Substitutions in an antibody Fv against a Weissella viridescens glutaredoxin family protein

The target, a glutaredoxin family protein from Weissella viridescens: MEVTVYSKNNCGKCSFVKNNLKQFGVDFKEINVDEDDKERAKLNAKGISSMPYVEYEGGSFTGVDIIGLKAIKELANDL

The starting antibody Fv: VH: QVQLQQSGTELKKPGASVKISCKATGYTDTDDFIEWIKQRPGHGLEWIGEILAEYNLANYNENFKGKATFTANTSSNTVYMQLSSLTSEDSAVYYCARLNDDGILDYWGQGTLVTVSA VL: DIVMTQSQKFMSTSVGDRVSVTCKASQNVKGEVAWYQEKPGQSPKTLIYSGSNRFSGVPDRFTGSASGTDFTLTITNVQSEDLAEYFCQQQYVGPKTFGGGTKLEIK

This is the structural model for those sequences.
């Protein structure tokens, strides 16, 4: 399962979500949009301007999304 | 102005449990993450974990799983940390601190001294 | 777990001096390091976040800097009220580990 976390600098929600995924034992790729103008532009083109933004096989979400985090945990347990 | 008020000093015997409260007062944003930190004299600071009170969602340092449990009462703006099966190693000052949306610990509680002795 | 190492446990200086407190991370923490001041009898207070950003109300004589995994808190024009213990912390990934602390004594 491939999980990508888009983050920004100075982001408490971003650090919390990353720590939550680590606690589940989920590996993830992190993309900091303050350090990657191309990736920020891609997200803006999709109408995504809030961080964190999380993509995984089953969907995507912004912020601290309990339903999304549980879905990732359940998918990781199925492997 | 935001303040974090912790419960008072605790004297406990080995094998007991203790519950420390951390109440936020003043101007409060709803995005409160509370972090818990242990300080033993001569041992520096140890990160215990963090709680997002709104959802009762927590991340723990593996070294404190089974030792520490976080809960929250959002109607009173209070989070709690319970320490179970106390030993002398749990004797410390415990701090709560608020992690704001910018990733800064902007307010710290005054600390709660827990002393465990036979 | 990421180990944060403050190799200087004690430092002694004089009013008006310049002092640097160092902290080394065992791996890349993306510059997400904070510095705290704990004065005797007081709870810790945040001085620096994200490696180099000064927290609100912190005097400009406190400066944070980073080079790779090496982080430095520099205090210029040291004042008597700077008597404290100084801690670094990485906030990149849990557990959000602290350095062992550096006690600054002022003559």

HC and LC mark the binder's heavy and light chains, and residues are numbered sequentially along each chain, not by an antibody scheme. All structures and binding effects here come from computation rather than measurement.

The site centres on a target helix carrying G12, K13, F16, N19, N20, K22 and Q23, with N10, V64 and I66 nearby. At the start, CDR-H1 and CDR-H2 cover the hydrophobic patch of target F16, V64 and I66, while CDR-H3 meets target G12 and CDR-L3 meets target N19 and K22. Each step alters the parent, meaning the best design so far.

1. LC Y49, in the framework, grazes target N10, and LC V93 in CDR-L3 rests against target K22. Does LC Y49Q/V93P lose or gain affinity relative to the parent? It is predicted to lose a great deal, and the starting design stays. The variant cannot be placed reliably on the target, so there are no new contacts to interpret. Proline may distort the loop beside LC G94, whose backbone hydrogen-bonds to the target, but the two substitutions cannot be separated.

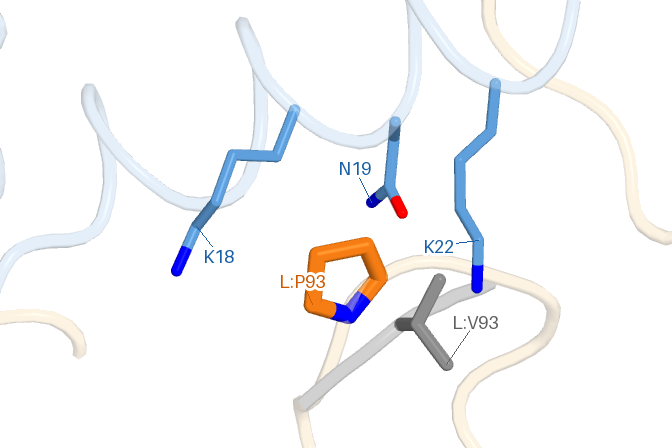
LC V93P beside target K18, N19 and K22, with the old side chain gray, the new one orange and target residues blue. Only one of the repeated predictions is pictured each time, with dashes for its possible hydrogen bonds; some don't hold up in repeat predictions, and the text doesn't count them.

2. HC D102 in CDR-H3 lies at the fringe of target N10, C11 and G12, and LC V93 leans on target K22. How does HC D102E/LC V93D bind compared with the parent? It is predicted to bind more tightly, and both substitutions are carried forward. HC E102 remains peripheral, while LC D93 keeps the contact with target K22 and adds a salt bridge to it. HC N59 also settles against target F16. Pairing a carboxylate with the lysine is the likeliest reason for the gain, though that substitution is not tested alone.

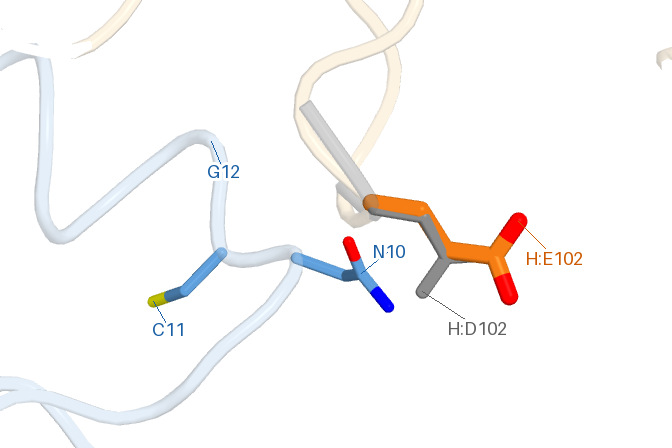
HC D102E beside target N10, C11 and G12.

3. LC S50 in CDR-L2 hydrogen-bonds to target N10. Does LC S50H make the association less stable? No, computed stability is about the same, and the parent is kept. The histidine lies against target N10 without the hydrogen bond, so the ring's broader contact may make up for the lost polar one.

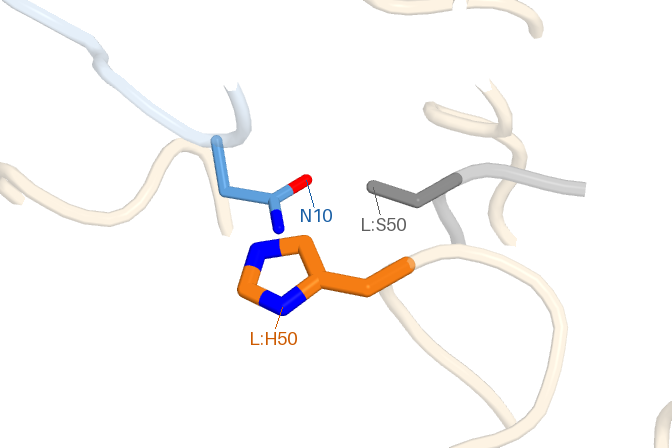
LC S50H beside target N10.

4. HC G103 in CDR-H3 only skims target N10, C11 and G12. How should HC G103L rank against the parent? Above it in predicted binding, and it becomes the new parent. The leucine fits against target N10, and nearby HC D101 gains both contact with target K13 and a hydrogen bond to its backbone. The side chain probably fills space that glycine left empty, and replacing so flexible a residue may also steady the loop at the start of the target helix.

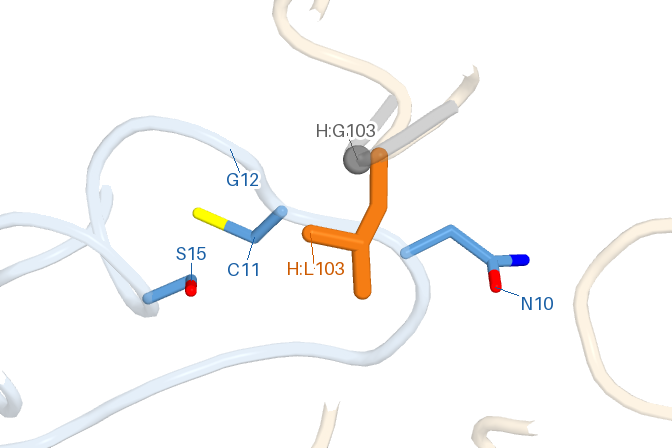
HC G103L with target N10, C11, G12 and S15.

5. HC A53 in CDR-H2 has no lasting contact with the target, while LC K96 in CDR-L3 hydrogen-bonds to target S15. Is HC A53L/LC K96Y an upgrade for binding? No, it is a predicted downgrade, and the parent stands. HC L53 still does not engage the target, and LC Y96 bonds to target N19 instead of S15. The cost could come from that exchange, from the lost charge or from extra bulk within CDR-H2.

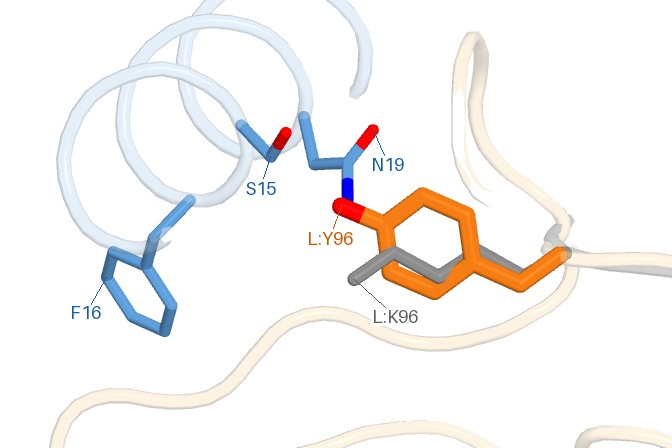
LC K96Y with target S15, F16 and N19.

6. HC F33 in CDR-H1 lies across target G12, K13 and F16, and LC K96 bonds to target S15. Does HC F33I/LC K96Y affect binding? It doesn't appear to in the predictions, so neither substitution is kept. HC I33 reaches only target F16, and HC D101 loses its hold on target K13. LC Y96, however, hydrogen-bonds to target S15 and N19 and sits against the latter. Gains around the tyrosine may offset losses around the smaller isoleucine.

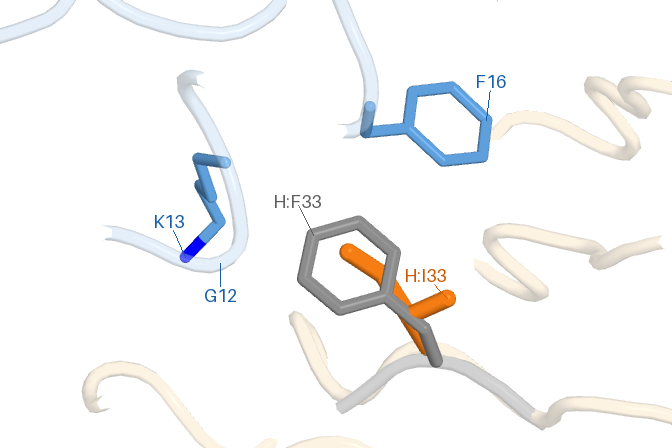
HC F33I with target G12, K13 and F16.

7. The backbone of LC G94 hydrogen-bonds to target N19 and K22, close to the bond between LC K96 and target S15. Does LC G94A/K96Y lose or gain affinity? It is expected to lose affinity and is set aside. LC Y96 makes the same contacts as in step 6, but LC A94 loses the backbone bonds and only brushes those residues. HC N59 also trades its packing against target F16 for Q23. Glycine may permit a backbone shape or close approach that alanine cannot match, although the tyrosine could share the blame.

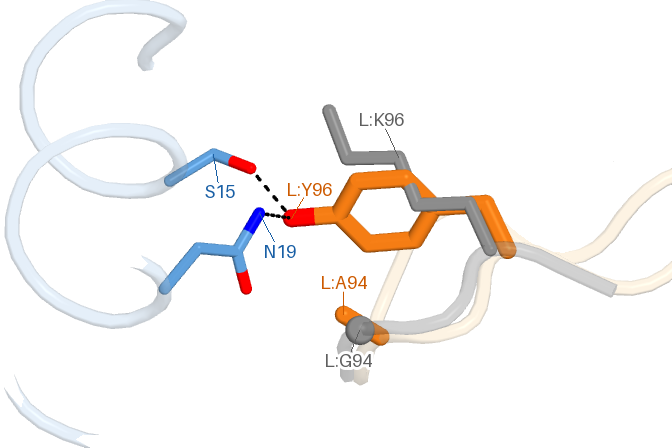
LC G94A/K96Y beside target S15 and N19.

8. HC L57 in CDR-H2 touches target F16, and LC D93 forms the salt bridge with target K22. Does HC L57F/LC D93N make the association less stable? Yes, the modelled association is far less stable, and the parent remains. HC F57 reaches target N20 and I66 as well as F16, while neutral LC N93 loses the salt bridge and has only faint contact with target K18 and K22. This fits a useful role for the negative charge, as step 2 suggests, but the larger ring may also fit poorly despite touching more of the target.

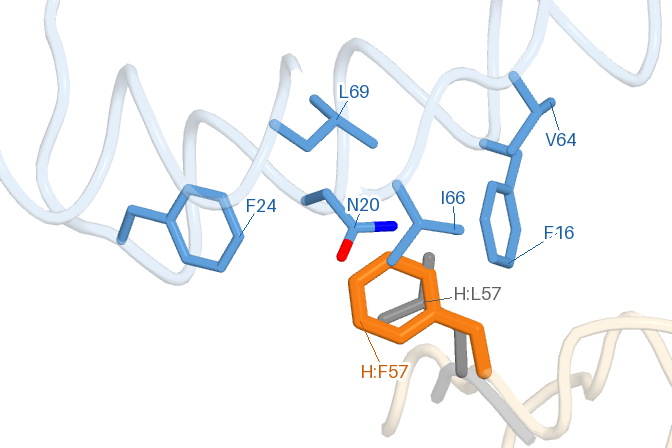
HC L57F among target F16, N20, F24, V64, I66 and L69.

9. LC K30 in CDR-L1 makes no consistent contact with the target. Where does LC K30N rank against the parent? Level with it in predicted binding, so it is not adopted. The asparagine forms a hydrogen bond to target N9. At the rim of an interface, such a bond probably does little more than replace one to water.

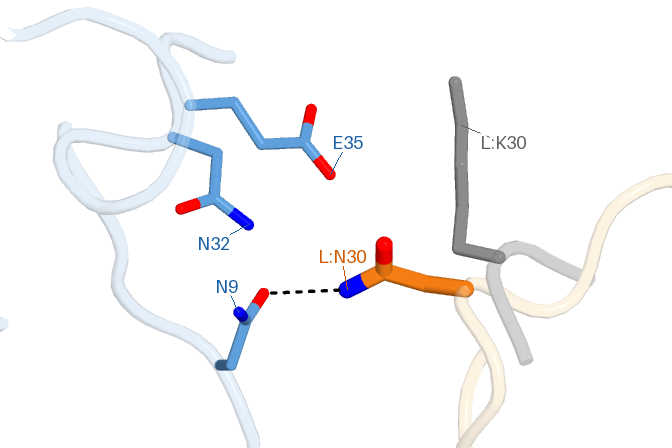
LC K30N near target N9, N32 and E35.

10. HC L52 in CDR-H2 nestles against target F16 and V64. Is HC L52E an upgrade? No, it is computed to be a sideways move, and leucine stays. The glutamate still contacts target F16, and HC F33 takes up contact with target V64. A charge beside a hydrophobic patch is often costly, but here the glutamate's methylene groups and the neighbouring ring may preserve enough coverage.

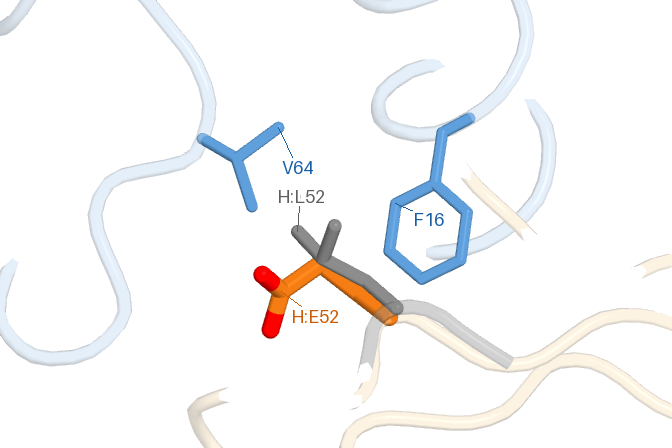
HC L52E beside target F16 and V64.

11. HC I104 in CDR-H3 has no persistent contact with the target. Does HC I104G affect binding? It seems to: predicted binding weakens greatly, and the parent is retained. The glycine does not engage the target either, but HC L103 comes away from target N10 and HC A58 loses its backbone bond to target Q23. New contacts from HC N59 to target Q23 and from LC Y92 to target E30 do not compensate. The isoleucine likely supports CDR-H3 from within the antibody, positioning the residues that do touch the target.

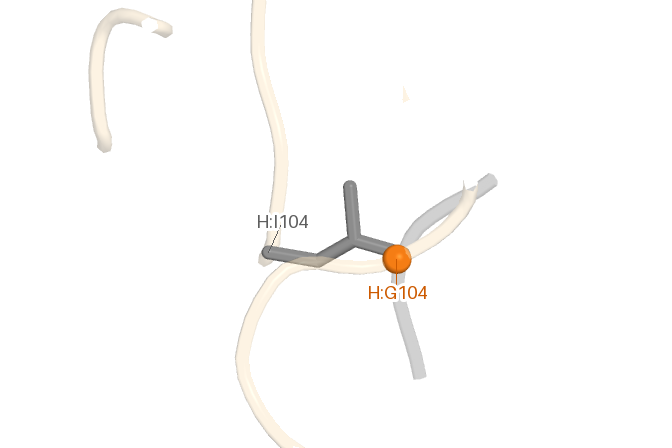
HC I104G, with no target residue close enough to be drawn.

12. LC Y92 in CDR-L3 is just within reach of target K18 and E30, and LC G94 bonds through its backbone to target N19 and K22. Does LC Y92N/G94K lose or gain affinity? The prediction is a large loss, and the pair is dropped. No dependable bound arrangement emerges, so contacts cannot explain the result. A need for glycine would fit step 7, and a lysine here could be repelled by target K18 and K22, but removing the tyrosine may matter too.

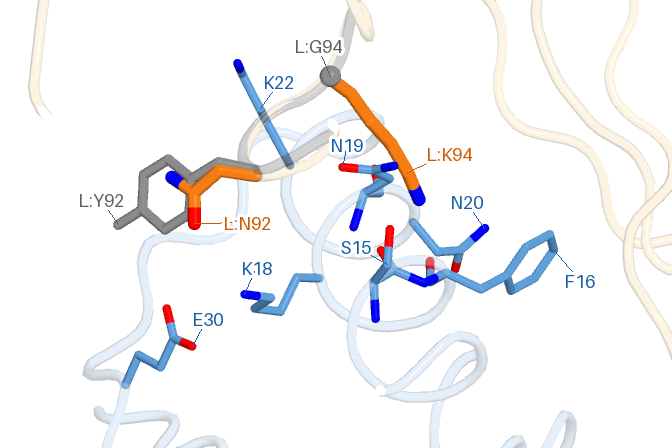
LC Y92N/G94K laid onto the parent's pose, near target residues including K18, N19, K22 and E30.

13. HC F33 spans target G12, K13 and F16, and HC L103 sits against target N10. How does HC F33L/L103I bind compared with the parent? More weakly, as modelled, so the parent is unchanged. HC I103 touches target N10 and C11, but HC L33 keeps only target F16. HC D101 loses its backbone-to-backbone bond with target G12 and its contacts with target K13. Step 6 shows a similar loss at K13, suggesting that the aromatic ring helps organize this corner. That variant holds level, however, so the accompanying substitution or the exact side-chain shape probably matters as well.

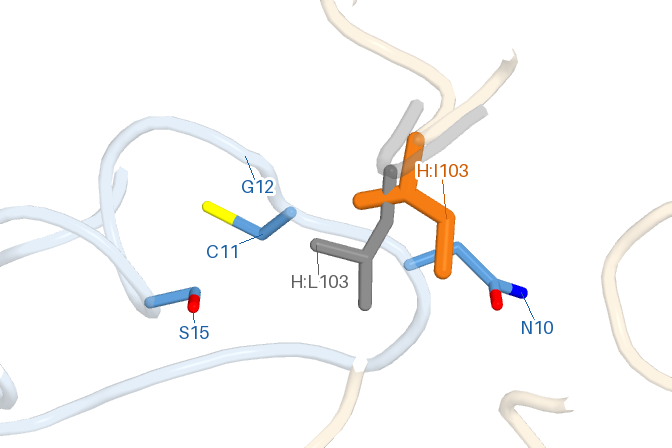
HC L103I with target N10, C11, G12 and S15.

14. HC E50 in CDR-H2 contacts target F16 and hydrogen-bonds to target N19, while HC E102 grazes target N10 and G12. Does HC E50W/E102T make the association less stable? Yes, predicted stability falls sharply, and neither substitution is kept. The binder shifts on the target: HC W50 lies against target F16 and N20 and bonds to N20, and HC T102 has no lasting contact. HC F33 and L52 pick up target I66, but HC F33 leaves target G12 and K13, and the salt bridge from HC D31 to target K13 breaks. The bulky tryptophan plausibly forces this shift, though it is not tested alone.

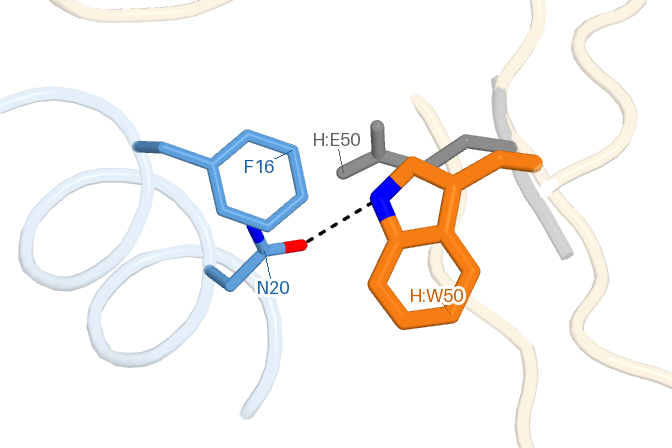
HC E50W beside target F16 and N20, with the parent laid onto the new pose.

15. LC S50 hydrogen-bonds to target N10. How should LC S50Q rank against the parent? Level with it in computed binding, and serine stays. The glutamine rests against target N10 without that bond, and LC Y92 gains a hydrogen bond to target E30. Together with step 3, this suggests that the position tolerates different polar side chains.

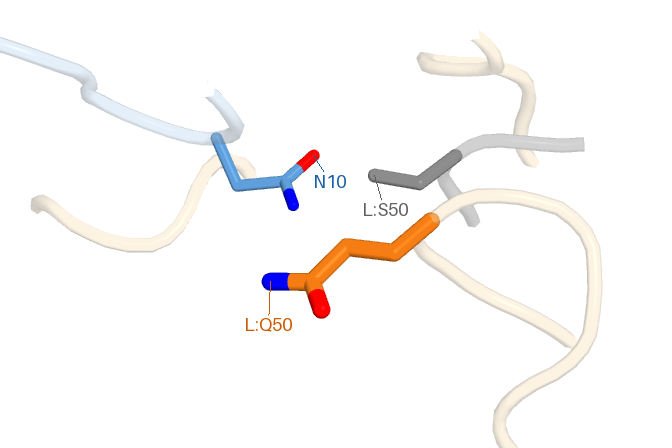
LC S50Q beside target N10.

The best design overall comes from step 4. It carries HC D102E/G103L and LC V93D, is predicted to bind far better than the start, and has a confidently modelled interface.

Its sequence: VH: QVQLQQSGTELKKPGASVKISCKATGYTDTDDFIEWIKQRPGHGLEWIGEILAEYNLANYNENFKGKATFTANTSSNTVYMQLSSLTSEDSAVYYCARLNDELILDYWGQGTLVTVSA VL: DIVMTQSQKFMSTSVGDRVSVTCKASQNVKGEVAWYQEKPGQSPKTLIYSGSNRFSGVPDRFTGSASGTDFTLTITNVQSEDLAEYFCQQQYDGPKTFGGGTKLEIK

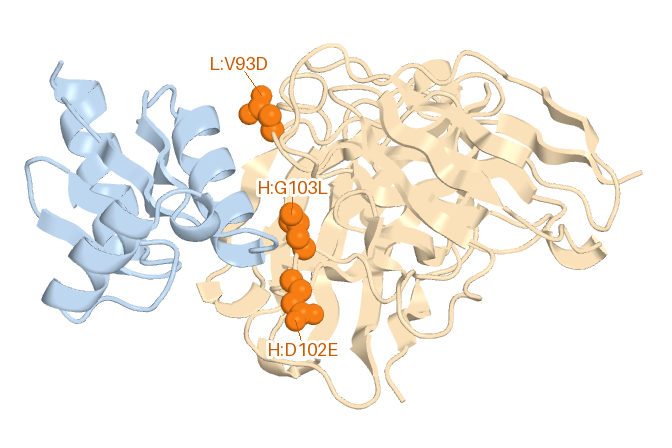
The whole final complex, with the target pale blue, the binder pale orange and the side chains that differ from the start as orange spheres.

What does this target want from a binder? The predictions favor covering the target's hydrophobic patch with HC F33, L52, Y55 and L57, and meeting its helix with polar partners. HC D31 and D101 hold target K13, HC E50 and N59 bond to target N19 and N20 respectively, and the backbones of HC A58 and Y60 bond to target Q23.

The clearest single gain comes from leucine in place of glycine at HC 103, against target N10, with the hydrophobic HC I104 apparently supporting the loop. Paired substitutions also point, less firmly, to an acidic side chain at LC 93 opposite target K22 and to glycine at LC 94. LC 30, LC 50 and HC 52 accept the polar replacements tried without predicted benefit.

The predictions argue against removing the side chain of HC I104. They also disfavor the variants carrying tryptophan at HC 50, phenylalanine at HC 57, proline or asparagine at LC 93, or a side chain at LC 94, though each comes with a second substitution. Extra contacts are a poor guide on their own, especially when they cost the binder its existing hold along the helix.